A binder for the KH domain-containing protein from unclassified Caldilineaceae has to cover a helical surface where greasy side chains lie among charged ones. Leucines, alanines and a tryptophan offer carbon to pack against, while the arginines and aspartate beside them are costly to bury without polar partners.

Target sequence: MSKHDVDSTIDRIGQLVTWVASTLAQHPDDVEVEAHQYDQDLEFNLLVHQEDMKFIIGRNGDNIRALRALVKASSTNPHAHVALHVDSWQEIGDGLTPTERGQDGQA

Starting binder, an 82-residue miniprotein: QEEEEEEEELDEEEEEINEEIVDIILDFLLAAKNGDKSEAKILLKRLLKLVKKYSKKNSSKARILKAIVKIAMKIFEKALKK

Modelled complex:
Amino acid sequence: MSKHDVDSTIDRIGQLVTWVASTLAQHPDDVEVEAHQYDQDLEFNLLVHQEDMKFIIGRNGDNIRALRALVKASSTNPHAHVALHVDSWQEIGDGLTPTERGQDGQA
Amino acid sequence: QEEEEEEEELDEEEEEINEEIVDIILDFLLAAKNGDKSEAKILLKRLLKLVKKYSKKNSSKARILKAIVKIAMKIFEKALKK
Repeated sequence: MSKHDVDSTIDRIGQLVTWVASTLAQHPDDVEVEAHQYDQDLEFNLLVHQEDMKFIIGRNGDNIRALRALVKASSTNPHAHVALHVDSWQEIGDGLTPTERGQDGQA
Repeated sequence: QEEEEEEEELDEEEEEINEEIVDIILDFLLAAKNGDKSEAKILLKRLLKLVKKYSKKNSSKARILKAIVKIAMKIFEKALKK
């Protein structure tokens, strides 16, 4: 598997996760997706507003399970194992969302 | 006839459907975001057909696909309220 094929997979999965999360979220401007590659394995970290965690996870985890299935389906041709993690801005760093950083005294 | 005939390769069909599901979801999300309710509904119907097909063949895959449909329906409902 060439490196550009992995990059294409990253772009496809990142777009899918971003679109789904942004549509489900009440704070779509705070949705971000980070991708990390480890050899052939891919790891996606979806960051959302704390209030949106419940919408991303869904009842019984139905939404996050579906999103993970879509992510896995997106990589059926690559030789990679793919993982998706969801966190909120409020549980990492200083807890500020991208919107709050842009509105803070420096922007 | 039913049992012995259908031991053929379902794995390739499953993977083809997986890519098709992603393509359908991406097009559906774009249509819903743009307010193209007709296109979004057409794509949602296609997704439902795929889920029904999988549900008949494998219950574990059906559960995952059903969750995908639930997300898509919620997105469509949100788009209708715009």

All structures and binding effects described here came from computation rather than experiment.

The starting binder met the target mainly through two helices. On helix 1, V22, I25, L26, L29, L30 and K33 together covered target L16, W19, L70, A73 and S74. On helix 3, A67, I68, I71 and I75 covered target V20, T23, L24, D62, A66 and L70. Every mutation below was made in the binder, on the best design so far.

## Variant 1: Four hydrophobic exchanges

E19L/I21F/V22L/I71T gave a predicted loss against the starting design. No reliable bound structure emerged, so the new contacts are unknown. Binder E19 and I21 had only grazed the target, whereas V22 had rested on target A73 and S74, and I71 on V20 and L24. Disturbing those two closer fits may have been the problem.

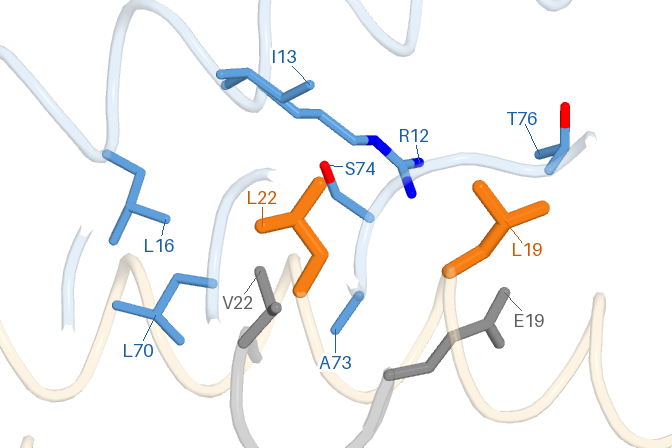
V22L and E19L near target L16, L70, A73 and S74, with old side chains in gray, new ones in orange and target residues in blue. Here and below, any dashes link polar atoms that lie close in one sampled model; some don't hold up in repeat predictions, and the text doesn't count them.

## Variant 2: Along helix 1

Computed binding went down sharply with E19Q/I25K/L30V/K33R. The complex again could not be modelled with confidence. Binder I25 had lain against target L70, and L30 and K33 against W19. Putting a lysine's charge beside a leucine is a plausible cause, though it was not tested alone.

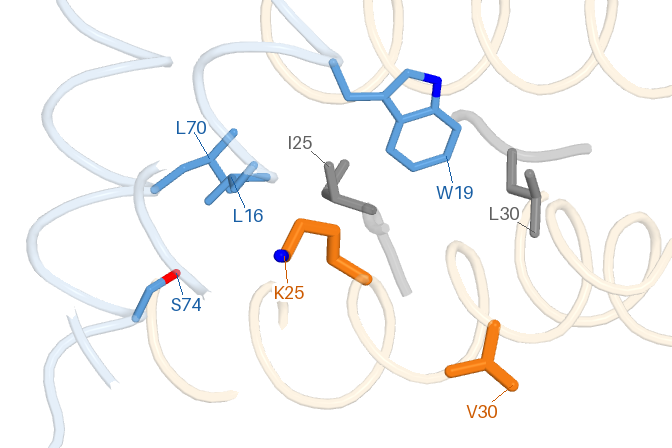
I25K and L30V with target L16, W19 and L70.

## Variant 3: Tyrosine at 64

I64Y was inferior by the score. The isoleucine had only brushed target A66 and A69, and the tyrosine version had no trustworthy placement. Such light contacts explain little, although the ring may have been too bulky.

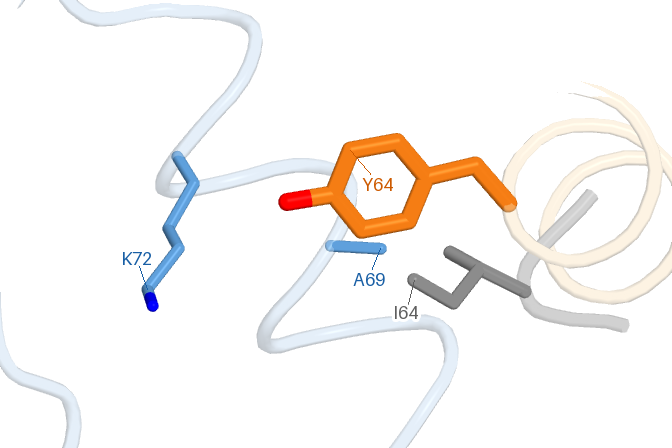
I64Y near target A69 and K72.

## Variant 4: Neighbors on helix 3

Predicted affinity decreased with A67Q/I68P. Binder A67 had sat against target D62, and I68 across A66 and L70, but the new binding mode was uncertain. Proline cannot donate a helical backbone hydrogen bond, so it may have distorted this stretch.

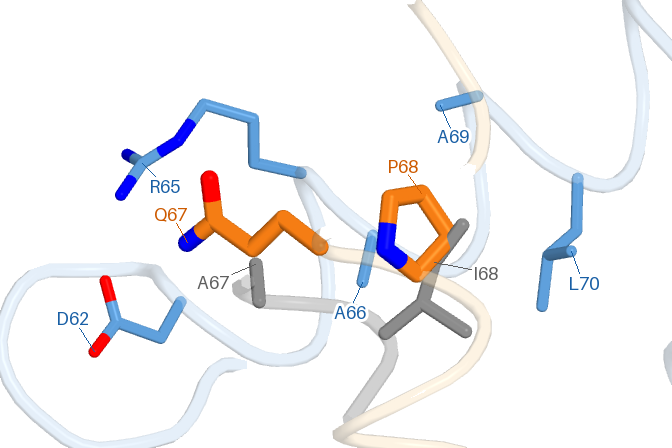
I68P and A67Q with target D62, A66 and L70.

## Variant 5: Valine at 18

N18V brought a large predicted gain and became the best design so far. The asparagine had made no lasting contact, while the valine packed against target L70 and A73. A compact nonpolar group probably suited that patch because it covered carbon without burying an amide.

The surrounding fit changed too. Binder E19 settled onto target A73, I75 onto V20 and K78 onto T23, while I25 left L70 and K33 left W19.

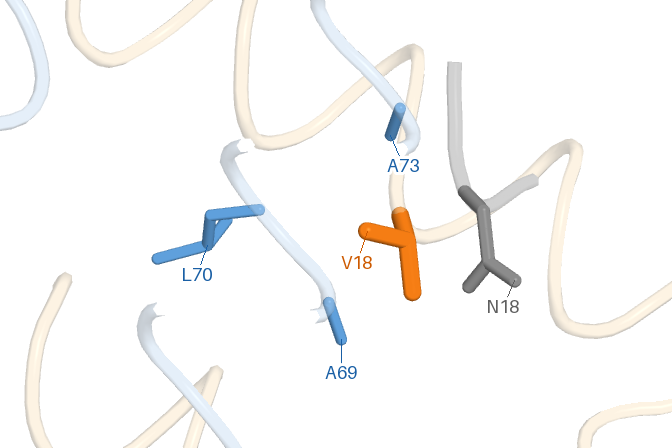
N18V with target A69, L70 and A73, the old binder superimposed on the new pose.

## Variant 6: Moving an acid

With D23N/A67E, predicted affinity fell steeply. Binder N23 only skimmed target R12, where the aspartate had held no steady contact. E67 kept the alanine's contact with target D62 and added A66, but this put two acids together, which may have been unfavorable. Binder V18 also lost target L70.

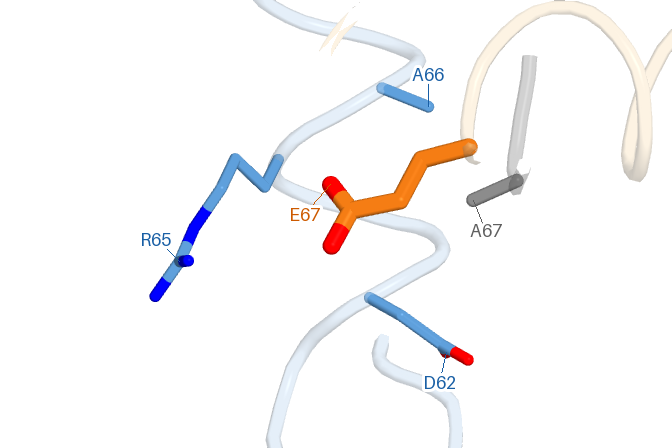
A67E with target D62, R65 and A66.

## Variant 7: Two conservative swaps

D23E/I68L was far inferior by the score. Neither acid at 23 engaged the target steadily, and leucine at 68 touched target A66 and L70 just as isoleucine had. The mutated residues' contacts therefore do not explain the drop. Elsewhere, binder V22 lost target S74, I25 lost L16 and I75 lost V20, hinting at a wider loosening.

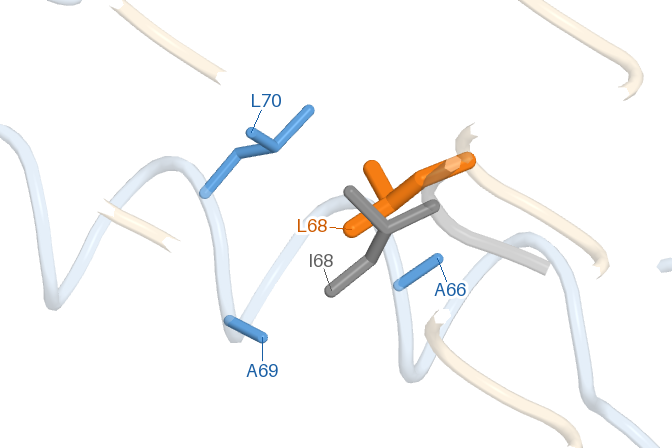
I68L with target A66, A69 and L70.

## Variant 8: A loop and a helix

E6N/I68F produced a large predicted loss. No dependable pose was found. The binder gave up a salt bridge between its loop residue E6 and target R65, and had a ring where isoleucine had fitted against A66 and L70. Either change could have been responsible.

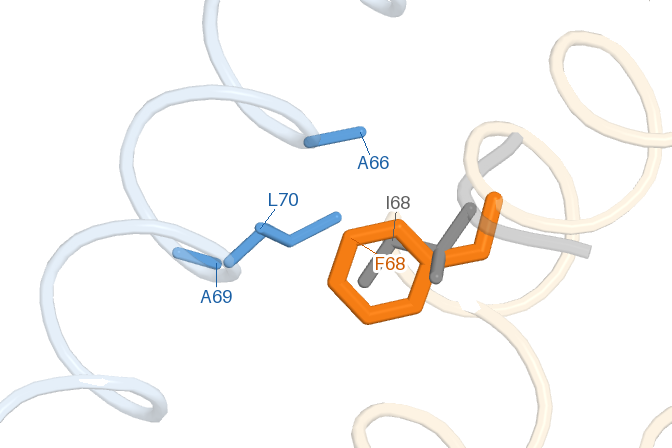
I68F beside target A66, A69 and L70.

## Variant 9: Across both helices

Computed binding dropped far with V22D/L29Y/R63H/I71F, and the binder shifted on the target. Binder D22 formed a salt bridge with target R12 and a hydrogen bond to S74, but abandoned the valine's packing on L16 and L70. Y29 kept target Q15 and W19, H63 lost the arginine's salt bridge to D62, and F71 added A66 and L67. The new polar bonds may not have repaid the lost hydrophobic cover.

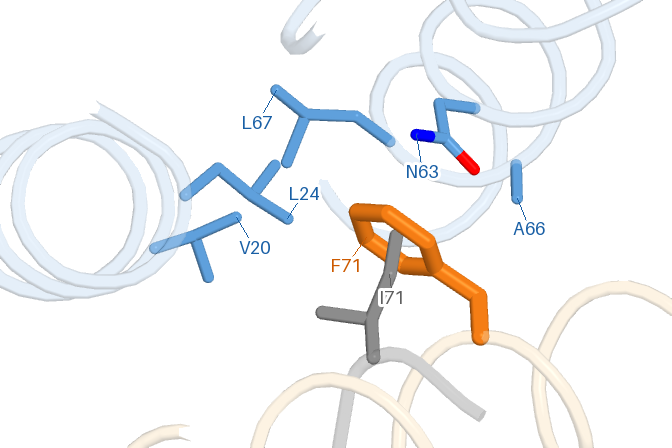
I71F among target V20, L24, N63, A66 and L67.

## Variant 10: Positions 26 and 29

L26Y/L29M increased predicted affinity and was carried forward with N18V. Binder L26 had packed on target R12 and L16. The tyrosine packed on R12 and W19 and hydrogen-bonded to the R12 backbone. M29 kept the leucine's contact with target W19 but let go of Q15. Tyrosine, offering both a flat ring and a hydroxyl to this mixed surface, is the likelier contributor, though the two changes came together.

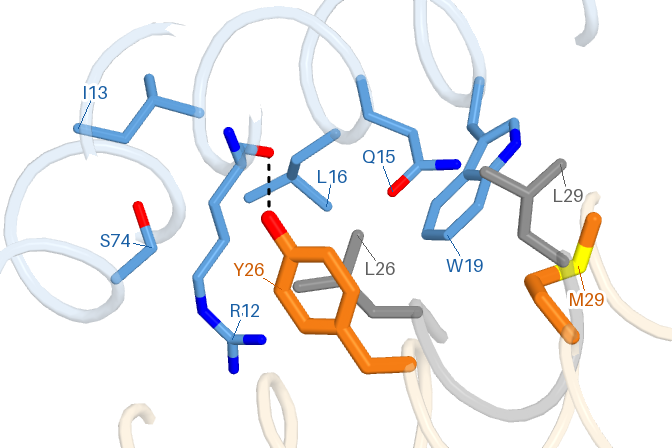
L26Y and L29M with target R12, Q15, L16 and W19.

## Variant 11: Phenylalanine and isoleucine

A large predicted loss followed I25F/K74I. Binder F25 kept target L16 and traded W19 for V20 and L70, while I74 packed on L24, which the lysine had barely reached. Meanwhile binder V22 lost target S74 and I71 lost L24. The added hydrophobic groups may have displaced packing that already worked.

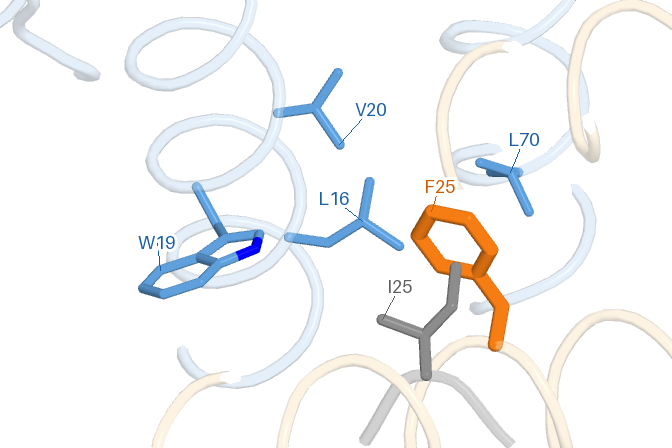
I25F with target L16, W19, V20 and L70.

## Variant 12: Along helix 3

I64Q/A67I/I68S/K78N sent computed binding far down. Binder I67 added target A66, but the other three positions weakened to glancing contacts. Position 64 loosened from target R65, 68 lost L70, and 78 lost its hydrogen bond to the S22 backbone and most of its hold on T23. Serine was probably too small and polar to replace I68, although the blame cannot be divided.

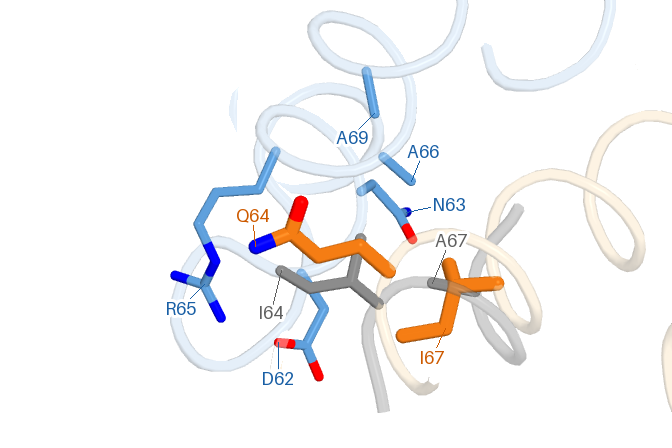
A67I and I64Q with target D62, R65, A66 and A69.

## Variant 13: Leucine at 71

I71L left predicted affinity about the same and was not kept. The leucine retained target V20, L24 and N63 and also reached A66 and L67, while binder I25 swapped target L16 for L70. This pocket apparently accepted either isomer, and touching more residues brought no clear benefit.

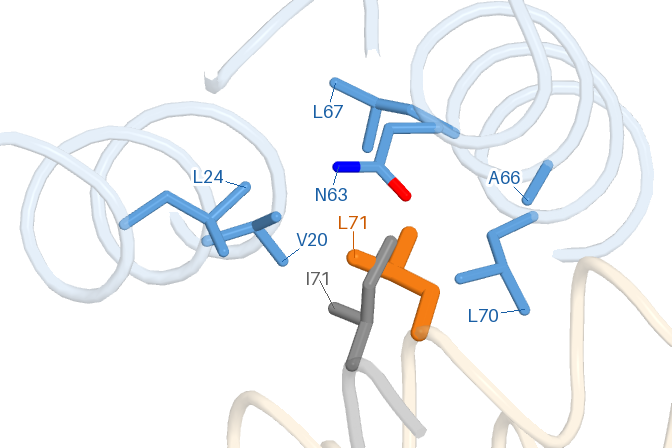
I71L among target V20, L24, N63, A66 and L67.

## Variant 14: Positions 15 and 26

E15Q/Y26A decreased predicted affinity. Binder E15 had formed a salt bridge with target K72, but glutamine merely grazed A73. Alanine at 26 lost the tyrosine's hydrogen bond and its packing on target R12 and W19. Both mutations removed interactions, so this does not isolate the tyrosine's worth.

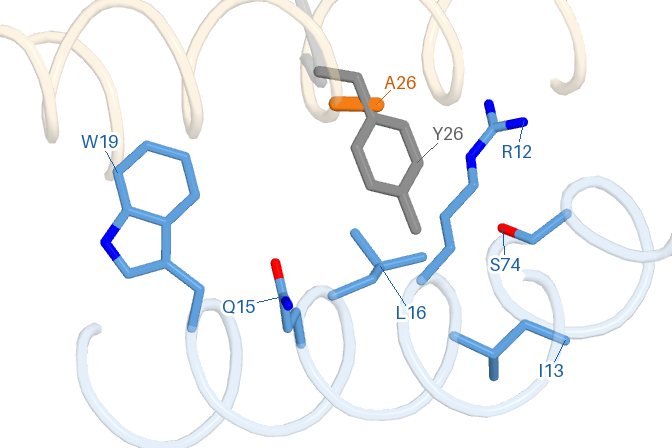
Y26A near target R12, L16 and W19.

## Variant 15: Rings and an amide

Y26W/R63Q/I68F/K74H scored as far inferior. Its predicted complex was too uncertain to read. Tryptophan lacked the hydroxyl that Y26 had offered near target R12, glutamine could not keep the salt bridge to D62, and phenylalanine again replaced I68 over A66 and L70. The larger rings may have fitted poorly.

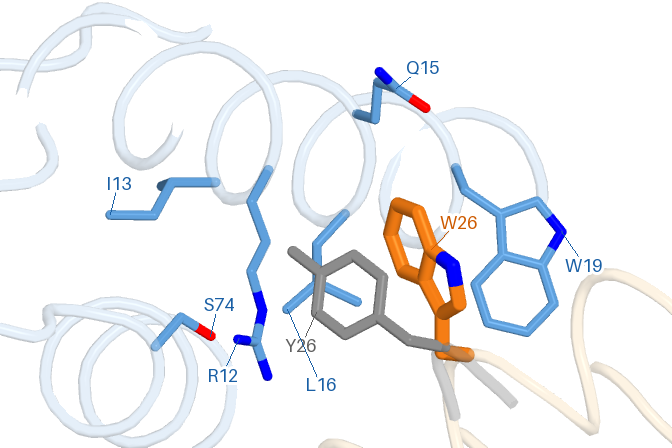
Y26W near target R12, L16 and W19.

## Variant 16: Arginine at 29

Computed binding went down with M29R/K33Q. Binder R29 still packed on target W19, as methionine had, and added a hydrogen bond to Q15. Position 33 had no lasting contact before or after. The contacts leave this result unexplained, though partly burying a charge may have carried a cost.

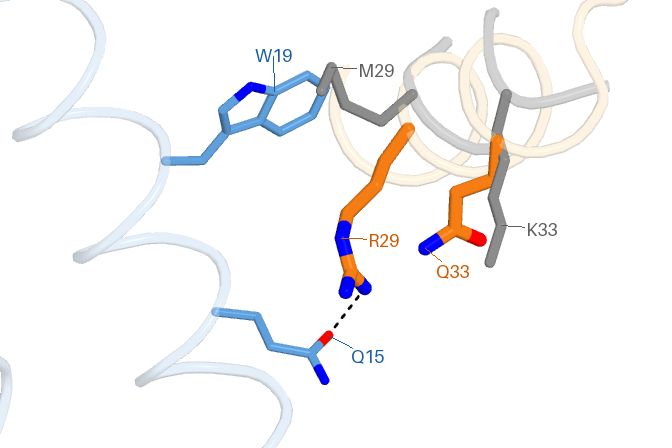
M29R and K33Q with target Q15 and W19.

## Variant 17: Scattered changes

E8Q/E19I/I64P/I75M came out as a predicted loss. Binder M75 preserved packing on target W19, V20 and T23. However, position 8 lost its faint contact with target R65, 19 came off A73, and proline at 64 left R65 and only brushed A66. Those losses, or proline's strain on the helix, could account for the result.

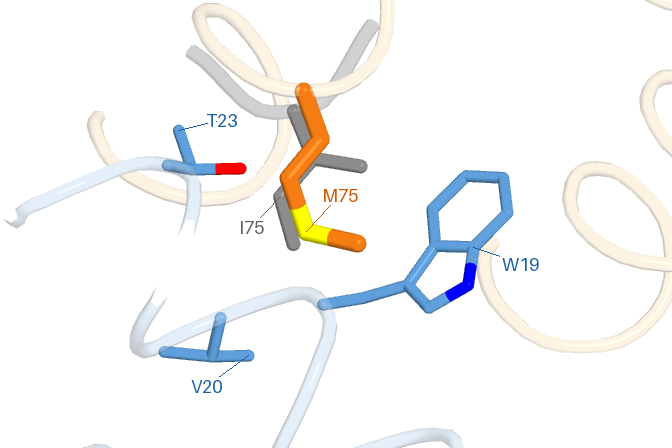
I75M with target W19, V20 and T23.

## Variant 18: Around target D62 and R65

E8D/S59L/R63H/I64L was superior by the score, and all four mutations were kept. Binder D8 formed a salt bridge with target R65, which the glutamate had hardly touched. H63 replaced the arginine's salt bridge to target D62 with a hydrogen bond and removed a positive charge close to R65. L64 packed on both R65 and A66, while position 59 stayed out of contact.

Binder E7 also gained a salt bridge to target K72, though I71 lost L24. Better charge matching is a reasonable reading, but no single mutation can be credited, and R63H had also appeared in variant 9's large predicted loss.

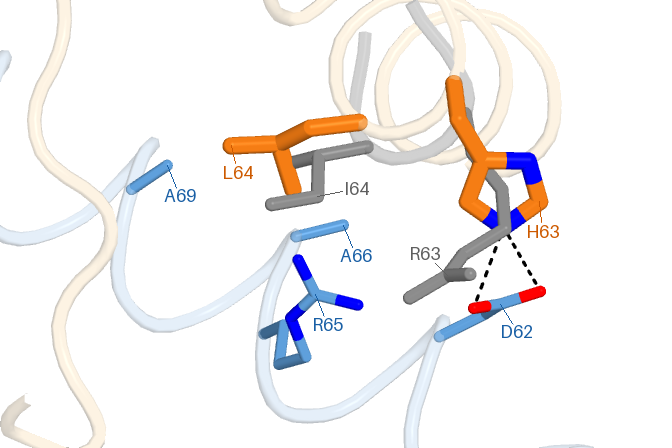
I64L and R63H with target D62, R65, A66 and A69.

## The resulting design

Variant 18 was the best overall, with a confidently modelled interface and a large predicted gain over the start. It carried E8D/N18V/L26Y/L29M/S59L/R63H/I64L.

Final sequence: QEEEEEEDELDEEEEEIVEEIVDIIYDFMLAAKNGDKSEAKILLKRLLKLVKKYSKKNLSKAHLLKAIVKIAMKIFEKALKK

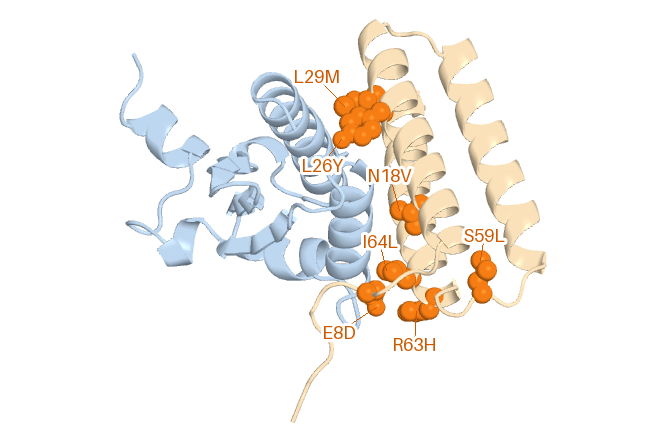
The whole final complex, with the target in pale blue, the binder in pale orange and the side chains that differ from the start as orange spheres.

## What this target wants

The predictions favor a center of modestly sized nonpolar side chains. The clearest case is valine at binder 18 against target A73, the only improvement isolated by a single mutation. Binder V22, I25 and I68 cover target L70, I25, F28 and M29 meet W19, and I75 spans W19, V20 and T23. Position 71 accepts isoleucine or leucine.

Around that center, the predictions favor matched polar chemistry: tyrosine at 26 bonding to the target R12 backbone and S74, histidine at 63 against D62 with leucine beside it at 64, and K78 at T23. Acids at binder 7, 8 and 23 pair with target K72, R65 and R12, respectively.

The predictions argue against tyrosine at 64 and, less directly because other mutations came along, against charges at 22, 25 or 29, an acid facing target D62, proline in helix 3, phenylalanine at 25 or 71, and any of the replacements tried for I68.